# Minibinder variants against a Bacteroidota PIN domain-containing protein

Target sequence, possibly one domain of the protein: MGKSYLIDTNVFTKYIQGELSEKGDELLDNIFNTFSCKISVITRIELLSWNTNPTTLSLIEEFINISEEFGLTEDVIGKTSEIRRNLKVRLPDAVIAATAFVNDLILISDNDSDFGKIPSLRYINPTKLK

Starting binder, 80 residues: QSKEEMFKDILVNMNQRMVGISFKGAKEGKSTEEILAEQEEVAKESAREVEEKGLTQFRDEFYRFYFDMRDRLKKILDAN

Backbone model:
Amino acid sequence: MGKSYLIDTNVFTKYIQGELSEKGDELLDNIFNTFSCKISVITRIELLSWNTNPTTLSLIEEFINISEEFGLTEDVIGKTSEIRRNLKVRLPDAVIAATAFVNDLILISDNDSDFGKIPSLRYINPTKLK
Amino acid sequence: QSKEEMFKDILVNMNQRMVGISFKGAKEGKSTEEILAEQEEVAKESAREVEEKGLTQFRDEFYRFYFDMRDRLKKILDAN
Repeated sequence: MGKSYLIDTNVFTKYIQGELSEKGDELLDNIFNTFSCKISVITRIELLSWNTNPTTLSLIEEFINISEEFGLTEDVIGKTSEIRRNLKVRLPDAVIAATAFVNDLILISDNDSDFGKIPSLRYINPTKLK
Repeated sequence: QSKEEMFKDILVNMNQRMVGISFKGAKEGKSTEEILAEQEEVAKESAREVEEKGLTQFRDEFYRFYFDMRDRLKKILDAN
């Protein structure tokens, strides 16, 4: 199988605001050009809650419409519960990490403190590439 | 993979690339015309893929999807 990526909210917003490193921009550009964009239902909620200008919000709505969205399946719920029993991770982050884990996705996020401590989670922080 | 599934994969990829071009172009201060021109190049690549994979039965549907997406994105970009 080729690589698949789950993009979290904060990385996406940094990407459109120009706040990623050059290599992080290249990674996101490549994901958009080469792979199906994948997001958690948590990411959809967070993006639609973002207080930003109307043009950006409308583009976000189109991004969500074309993305493959992962919801709260039984496997995701179970893994989320396991993560939360063993680690101090906020519920939204635990859902996102669980989604990446059970669907064999590489998580793209800038939250090293929560995601860096989850065993076996494949994880890339595009703000720190290089 | 069925021909219908191959065709849908081409559309999904094209639409995703067009949205990405809109975000990057807006961030970089490109005009709507510049952004649409880049998106047209993506559409030409996708149209060639439709032909190369023997999906010509979907040609009319392909252009309907492209123009619908282009028009939606143009409206969004022009409304700034």

The site on the PIN domain-containing protein was largely helical. Its hydrophobic patch included Phe12, Ile16, Phe32, Leu59, Phe63 and Ile66, bordered by the acidic Asp25, Asp29 and Glu62 and a loop at Phe35 to Cys37. The binder met it mainly through helix 1, with support from helix 3. All structures and binding effects described here were predicted, not measured.

1. The first round changed binder serine 22, which lay against the target's Leu59, to alanine. After this mutation, the binder was predicted to hold the target about as tightly as the starting design, which remained the running best. Ala22 only grazed Leu59, suggesting that the serine's contact mattered little.

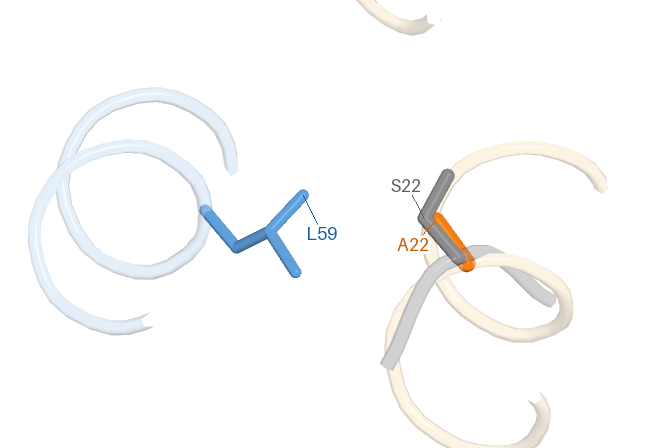
Serine 22 to alanine beside target Leu59, with the old side chain gray, the new one orange and target residues blue. The close-ups each come from a single predicted structure, whose polar contacts are dashed; a bond that most other predictions lack is treated as absent in the text.

2. Lysine 27 in helix 1, hydrogen-bonded to the backbone of target Tyr15, became leucine. With this mutation, the modelled hold loosened. The variant could not be placed reliably, though leucine's inability to donate that bond may explain the result.

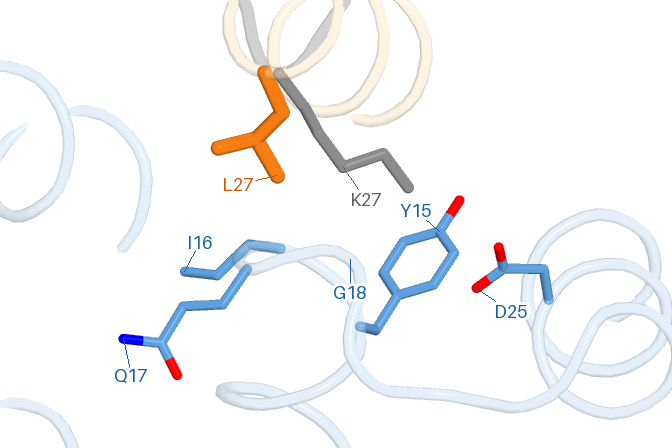
Lysine 27 to leucine, overlaid on the earlier design's pose, near target Tyr15 and Asp25.

3. Lysine 27, with the same bond to target Tyr15, became arginine. This variant's predicted binding far outperformed the running best, and the mutation was carried forward. Arg27 kept the bond, touched target Gly18 and formed a salt bridge with target Asp25. Its broad guanidinium group probably let it engage backbone and acid together.

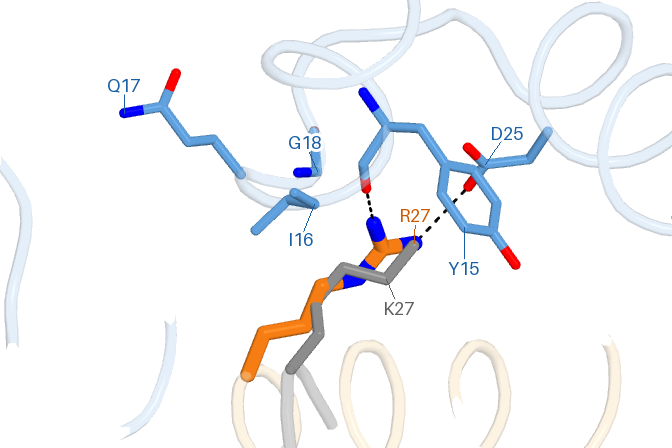
Lysine 27 to arginine, with target Tyr15, Gly18 and Asp25.

4. Lysine 24 in helix 1, which rested on target Tyr15 and paired with target Asp29, became tyrosine. With tyrosine in place, computed binding fell sharply. No dependable pose emerged, but losing the positive charge beside an acid was a likely cause.

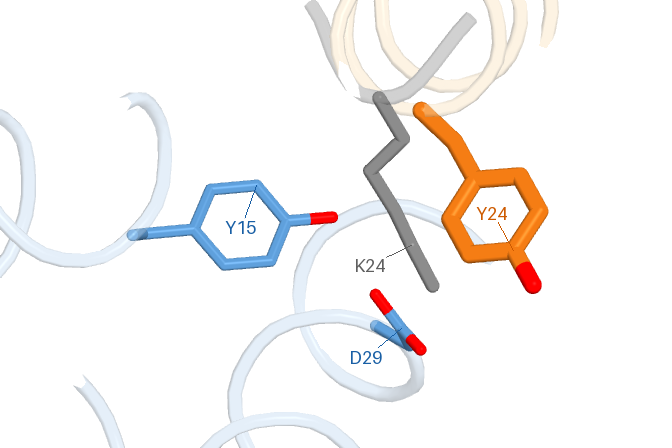
Lysine 24 to tyrosine, with target Tyr15 and Asp29.

5. Lysine 24, the partner of target Tyr15 and Asp29, next became leucine. After this mutation, the binder was expected to hold far more loosely than the running best. Its placement was uncertain. Neither an aromatic nor an aliphatic side chain had stood in for lysine, which pointed to the salt bridge.

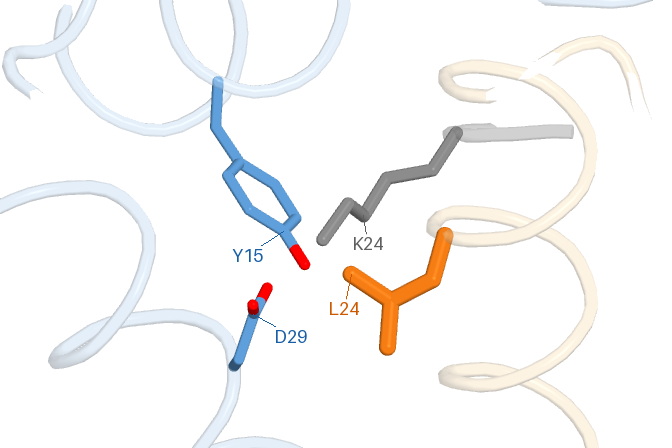
Lysine 24 to leucine, with target Tyr15 and Asp29.

6. Arginine 27, which engaged the target's Tyr15, Gly18 and Asp25, became glutamate. With the charge reversed, the predicted hold loosened greatly. There was no trustworthy pose to inspect, but glutamate would presumably repel Asp25 and could not donate a bond to a backbone carbonyl.

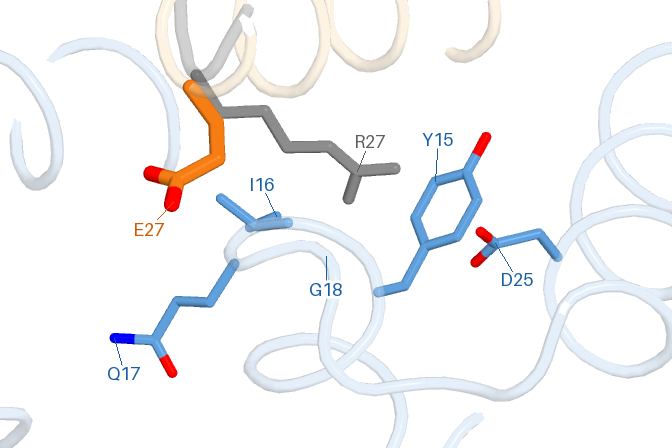
Arginine 27 to glutamate, with target Tyr15, Gly18 and Asp25.

7. Phenylalanine 23 in helix 1, nestled among target Phe12, Ile16, Leu59 and Ile60, became alanine. The variant's modelled binding underperformed the running best. Ala23 reached only target Phe12 and Tyr15, probably leaving much of the hydrophobic pocket unfilled.

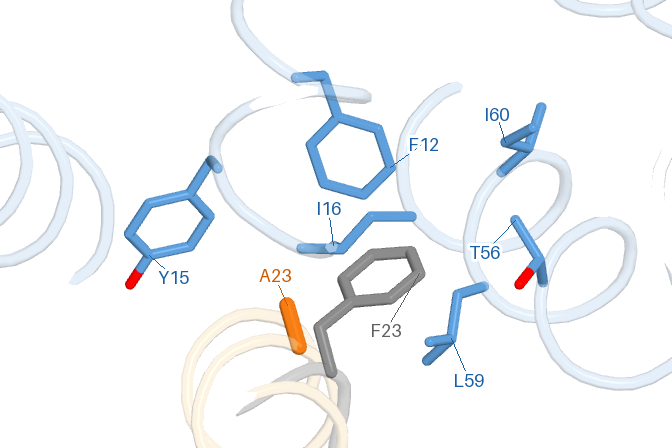
Phenylalanine 23 to alanine, with target Phe12, Tyr15, Ile16, Leu59 and Ile60.

8. Asparagine 80, the binder's last residue, which touched and hydrogen-bonded to target Thr55, became arginine. With arginine in place, predicted binding rose, and this variant became the running best. Arg80 still touched Thr55 but lacked the bond, while binder Gln16 gained bonds to the backbone of target Phe32 and Phe35. The contacts at position 80 did not explain the gain.

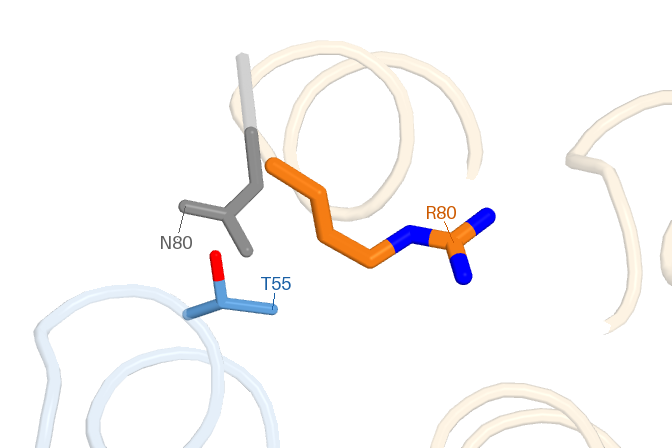
Asparagine 80 to arginine, beside target Thr55.

9. Phenylalanine 23, now against target Phe12, Ile16, Leu59, Ile60 and Phe63, became leucine. Afterward, the modelled binder held on about as tightly as the running best, so phenylalanine stayed. Leu23 lost target Ile60 and Phe63 but picked up Phe32, suggesting that hydrophobic bulk mattered more than an aromatic ring.

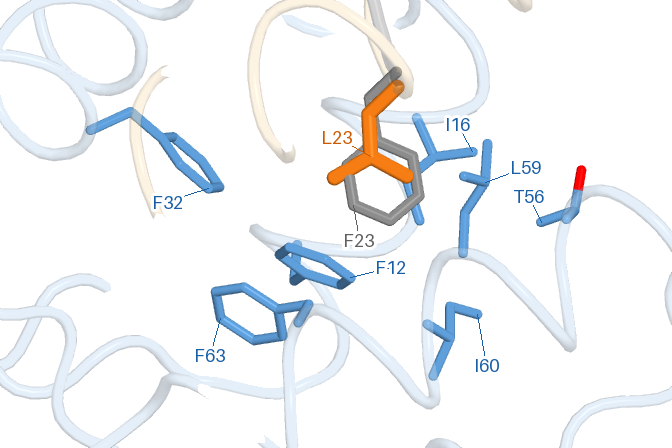
Phenylalanine 23 to leucine, with target Phe12, Ile16, Phe32 and Leu59.

10. Valine 19 in helix 1, in contact with target Phe63 and Ile66, became leucine. With this mutation, the computed hold was essentially unchanged, and valine was retained. Leu19 kept those contacts and reached target Glu62, while binder Leu73 lost touch with Glu62, perhaps an even trade.

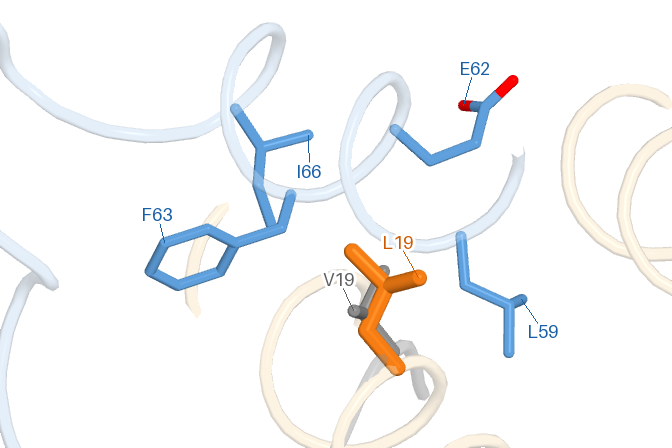
Valine 19 to leucine, with target Glu62, Phe63 and Ile66.

11. Phenylalanine 23, in the target's pocket around Phe12 and Leu59, became tyrosine. This variant's predicted binding fell short of the running best. Tyr23 hydrogen-bonded to the backbone of target Leu59 and Phe63, but binder Ser22 and Val19 lost their respective contacts with those residues. Burying a hydroxyl and disturbing the neighbours may have cost more than the bonds returned.

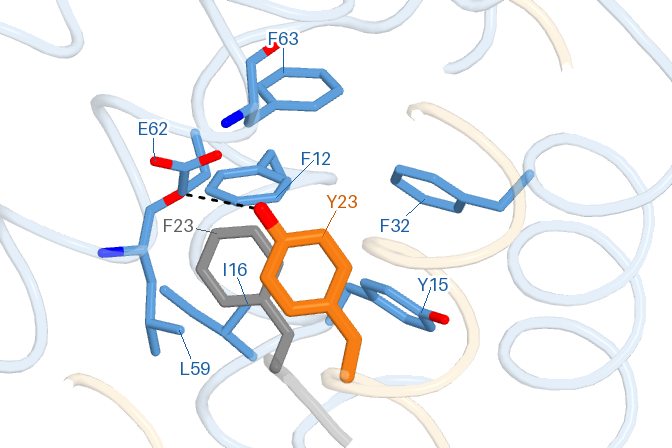
Phenylalanine 23 to tyrosine, with target Phe12, Leu59 and Phe63.

12. Arginine 27, which bonded to the target's Tyr15 backbone, touched its Gln17 and Gly18 and paired with its Asp25, became tryptophan. With tryptophan in place, modelled binding dropped steeply. Trp27 engaged only Gln17, through packing and a backbone hydrogen bond. A large neutral ring apparently could not replace arginine's charge and flexible reach.

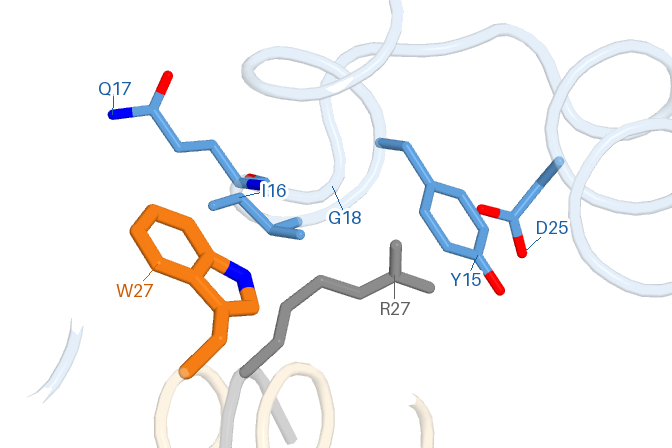
Arginine 27 to tryptophan, with target Tyr15, Gln17 and Asp25.

13. Glycine 20 in helix 1, which scarcely reached target Tyr15 and Phe32, became isoleucine. After this mutation, the binder was predicted to hold far more tightly, and it became the running best. Ile20 packed against both rings, probably filling a gap, and replacing glycine may also have steadied the helix. Backbone bonds to target Phe32 and Phe35 passed from binder Gln16 to binder Asn13.

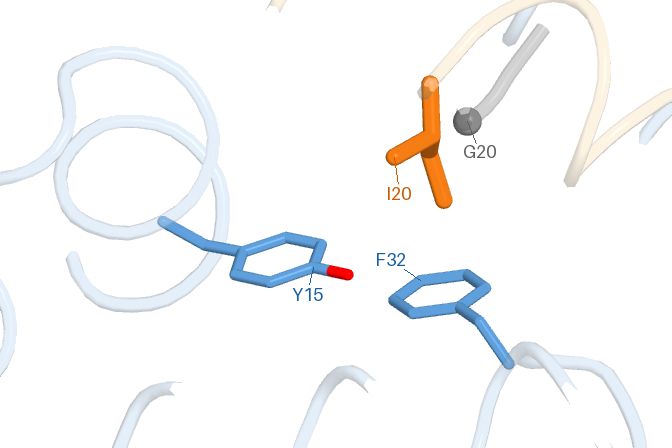
Glycine 20 to isoleucine, with target Tyr15 and Phe32.

14. Arginine 80, resting on target Thr55, became lysine. With this mutation, the expected hold was much the same, and arginine stayed. Lys80 only brushed Thr55, so a long, positive side chain may have counted for more than that contact.

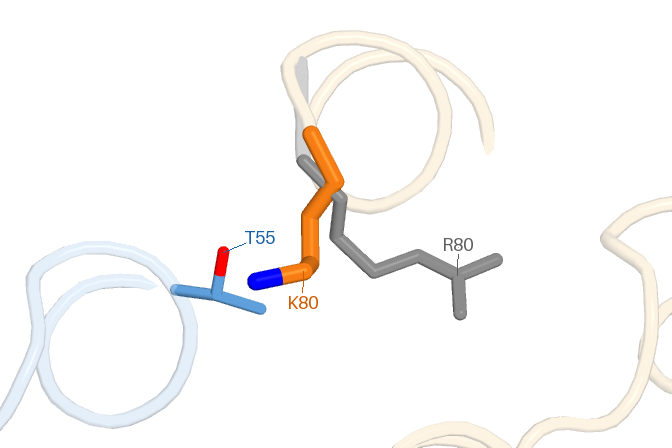
Arginine 80 to lysine, beside target Thr55.

15. Asparagine 13 in helix 1, bonded to the backbone of target Phe32, Asn33 and Phe35, became tryptophan. The variant's computed binding paralleled the running best, and it was not adopted. Trp13 gave up the Phe35 bond but lay against Asn33 and Phe35, while binder Arg17 lost its contacts with Asn33. Gains and losses plausibly cancelled.

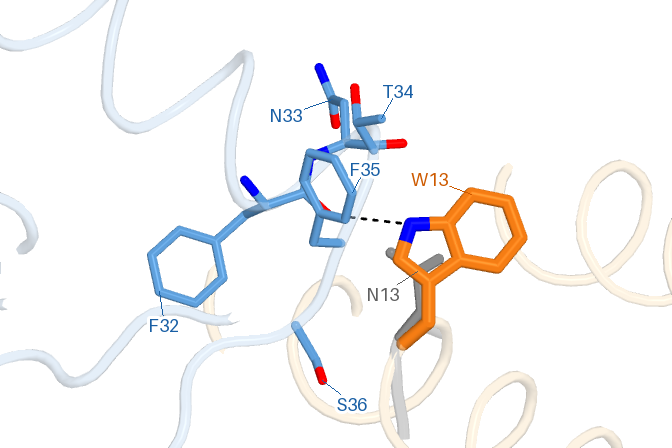
Asparagine 13 to tryptophan, with target Phe32, Asn33 and Phe35.

16. Arginine 17 in helix 1, which touched target Phe32 and Asn33 and hydrogen-bonded to the latter, became lysine. With lysine in place, predicted binding stayed level, and arginine was kept. Lys17 touched the same residues and bonded to the Asn33 backbone, apparently doing a similar job.

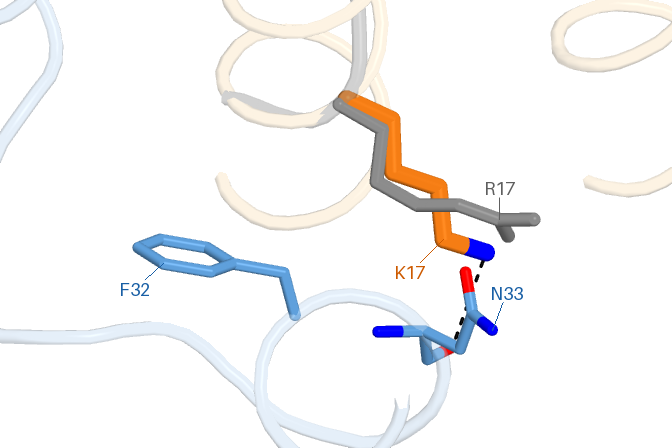
Arginine 17 to lysine, with target Phe32 and Asn33.

17. Arginine 72 in helix 3, which leaned on target Glu62 and formed a salt bridge with it, became lysine. After this mutation, the binder was computed to hold about as tightly as the running best, which stood. Lys72 kept the packing without the salt bridge, suggesting that this charge pair contributed little.

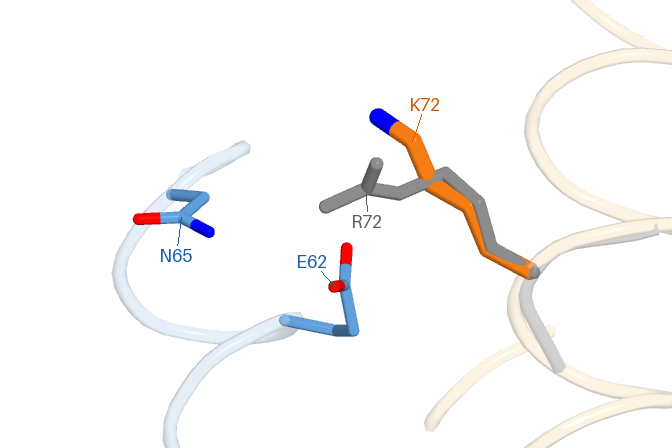
Arginine 72 to lysine, with target Glu62 and Asn65.

The best design overall came from round 13 and was predicted to bind far more tightly than the start. It combined lysine 27 to arginine, asparagine 80 to arginine and glycine 20 to isoleucine.

Final sequence: QSKEEMFKDILVNMNQRMVIISFKGAREGKSTEEILAEQEEVAKESAREVEEKGLTQFRDEFYRFYFDMRDRLKKILDAR

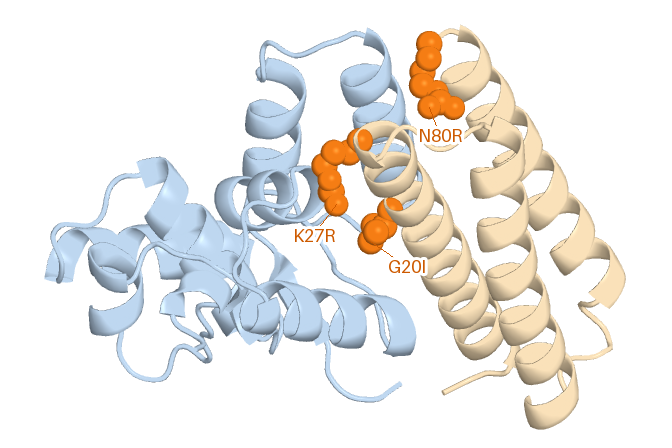
The final complex, with the target pale blue, the binder pale orange and side chains that differ from the start as orange spheres.

The predictions favored a binder whose helix 1 laid hydrophobic side chains across the target's patch. Isoleucine at position 20 covered target Tyr15 and Phe32, phenylalanine or leucine at 23 filled the pocket by target Phe12, Ile16 and Leu59, and valine or leucine served at 19. Glycine at 20 and alanine or tyrosine at 23 were less favorable.

Near the target's Asp25 and Asp29, the predictions strongly favored lysine at binder position 24 and arginine at 27. In the final model, Lys24 paired with both acids, while Arg27 bonded to the backbone of target Ile16 and touched target Gln17. The substitutions to avoid were the neutral or acidic ones, since every one tried at these positions weakened predicted binding.

Binder Asn13, Gln16 and Arg17 supplied hydrogen bonds in and beside the target's loop, with tryptophan tolerated at 13 and lysine at 17. At binder positions 72 and 80, the predictions accepted arginine or lysine, and at 80 they preferred arginine to asparagine.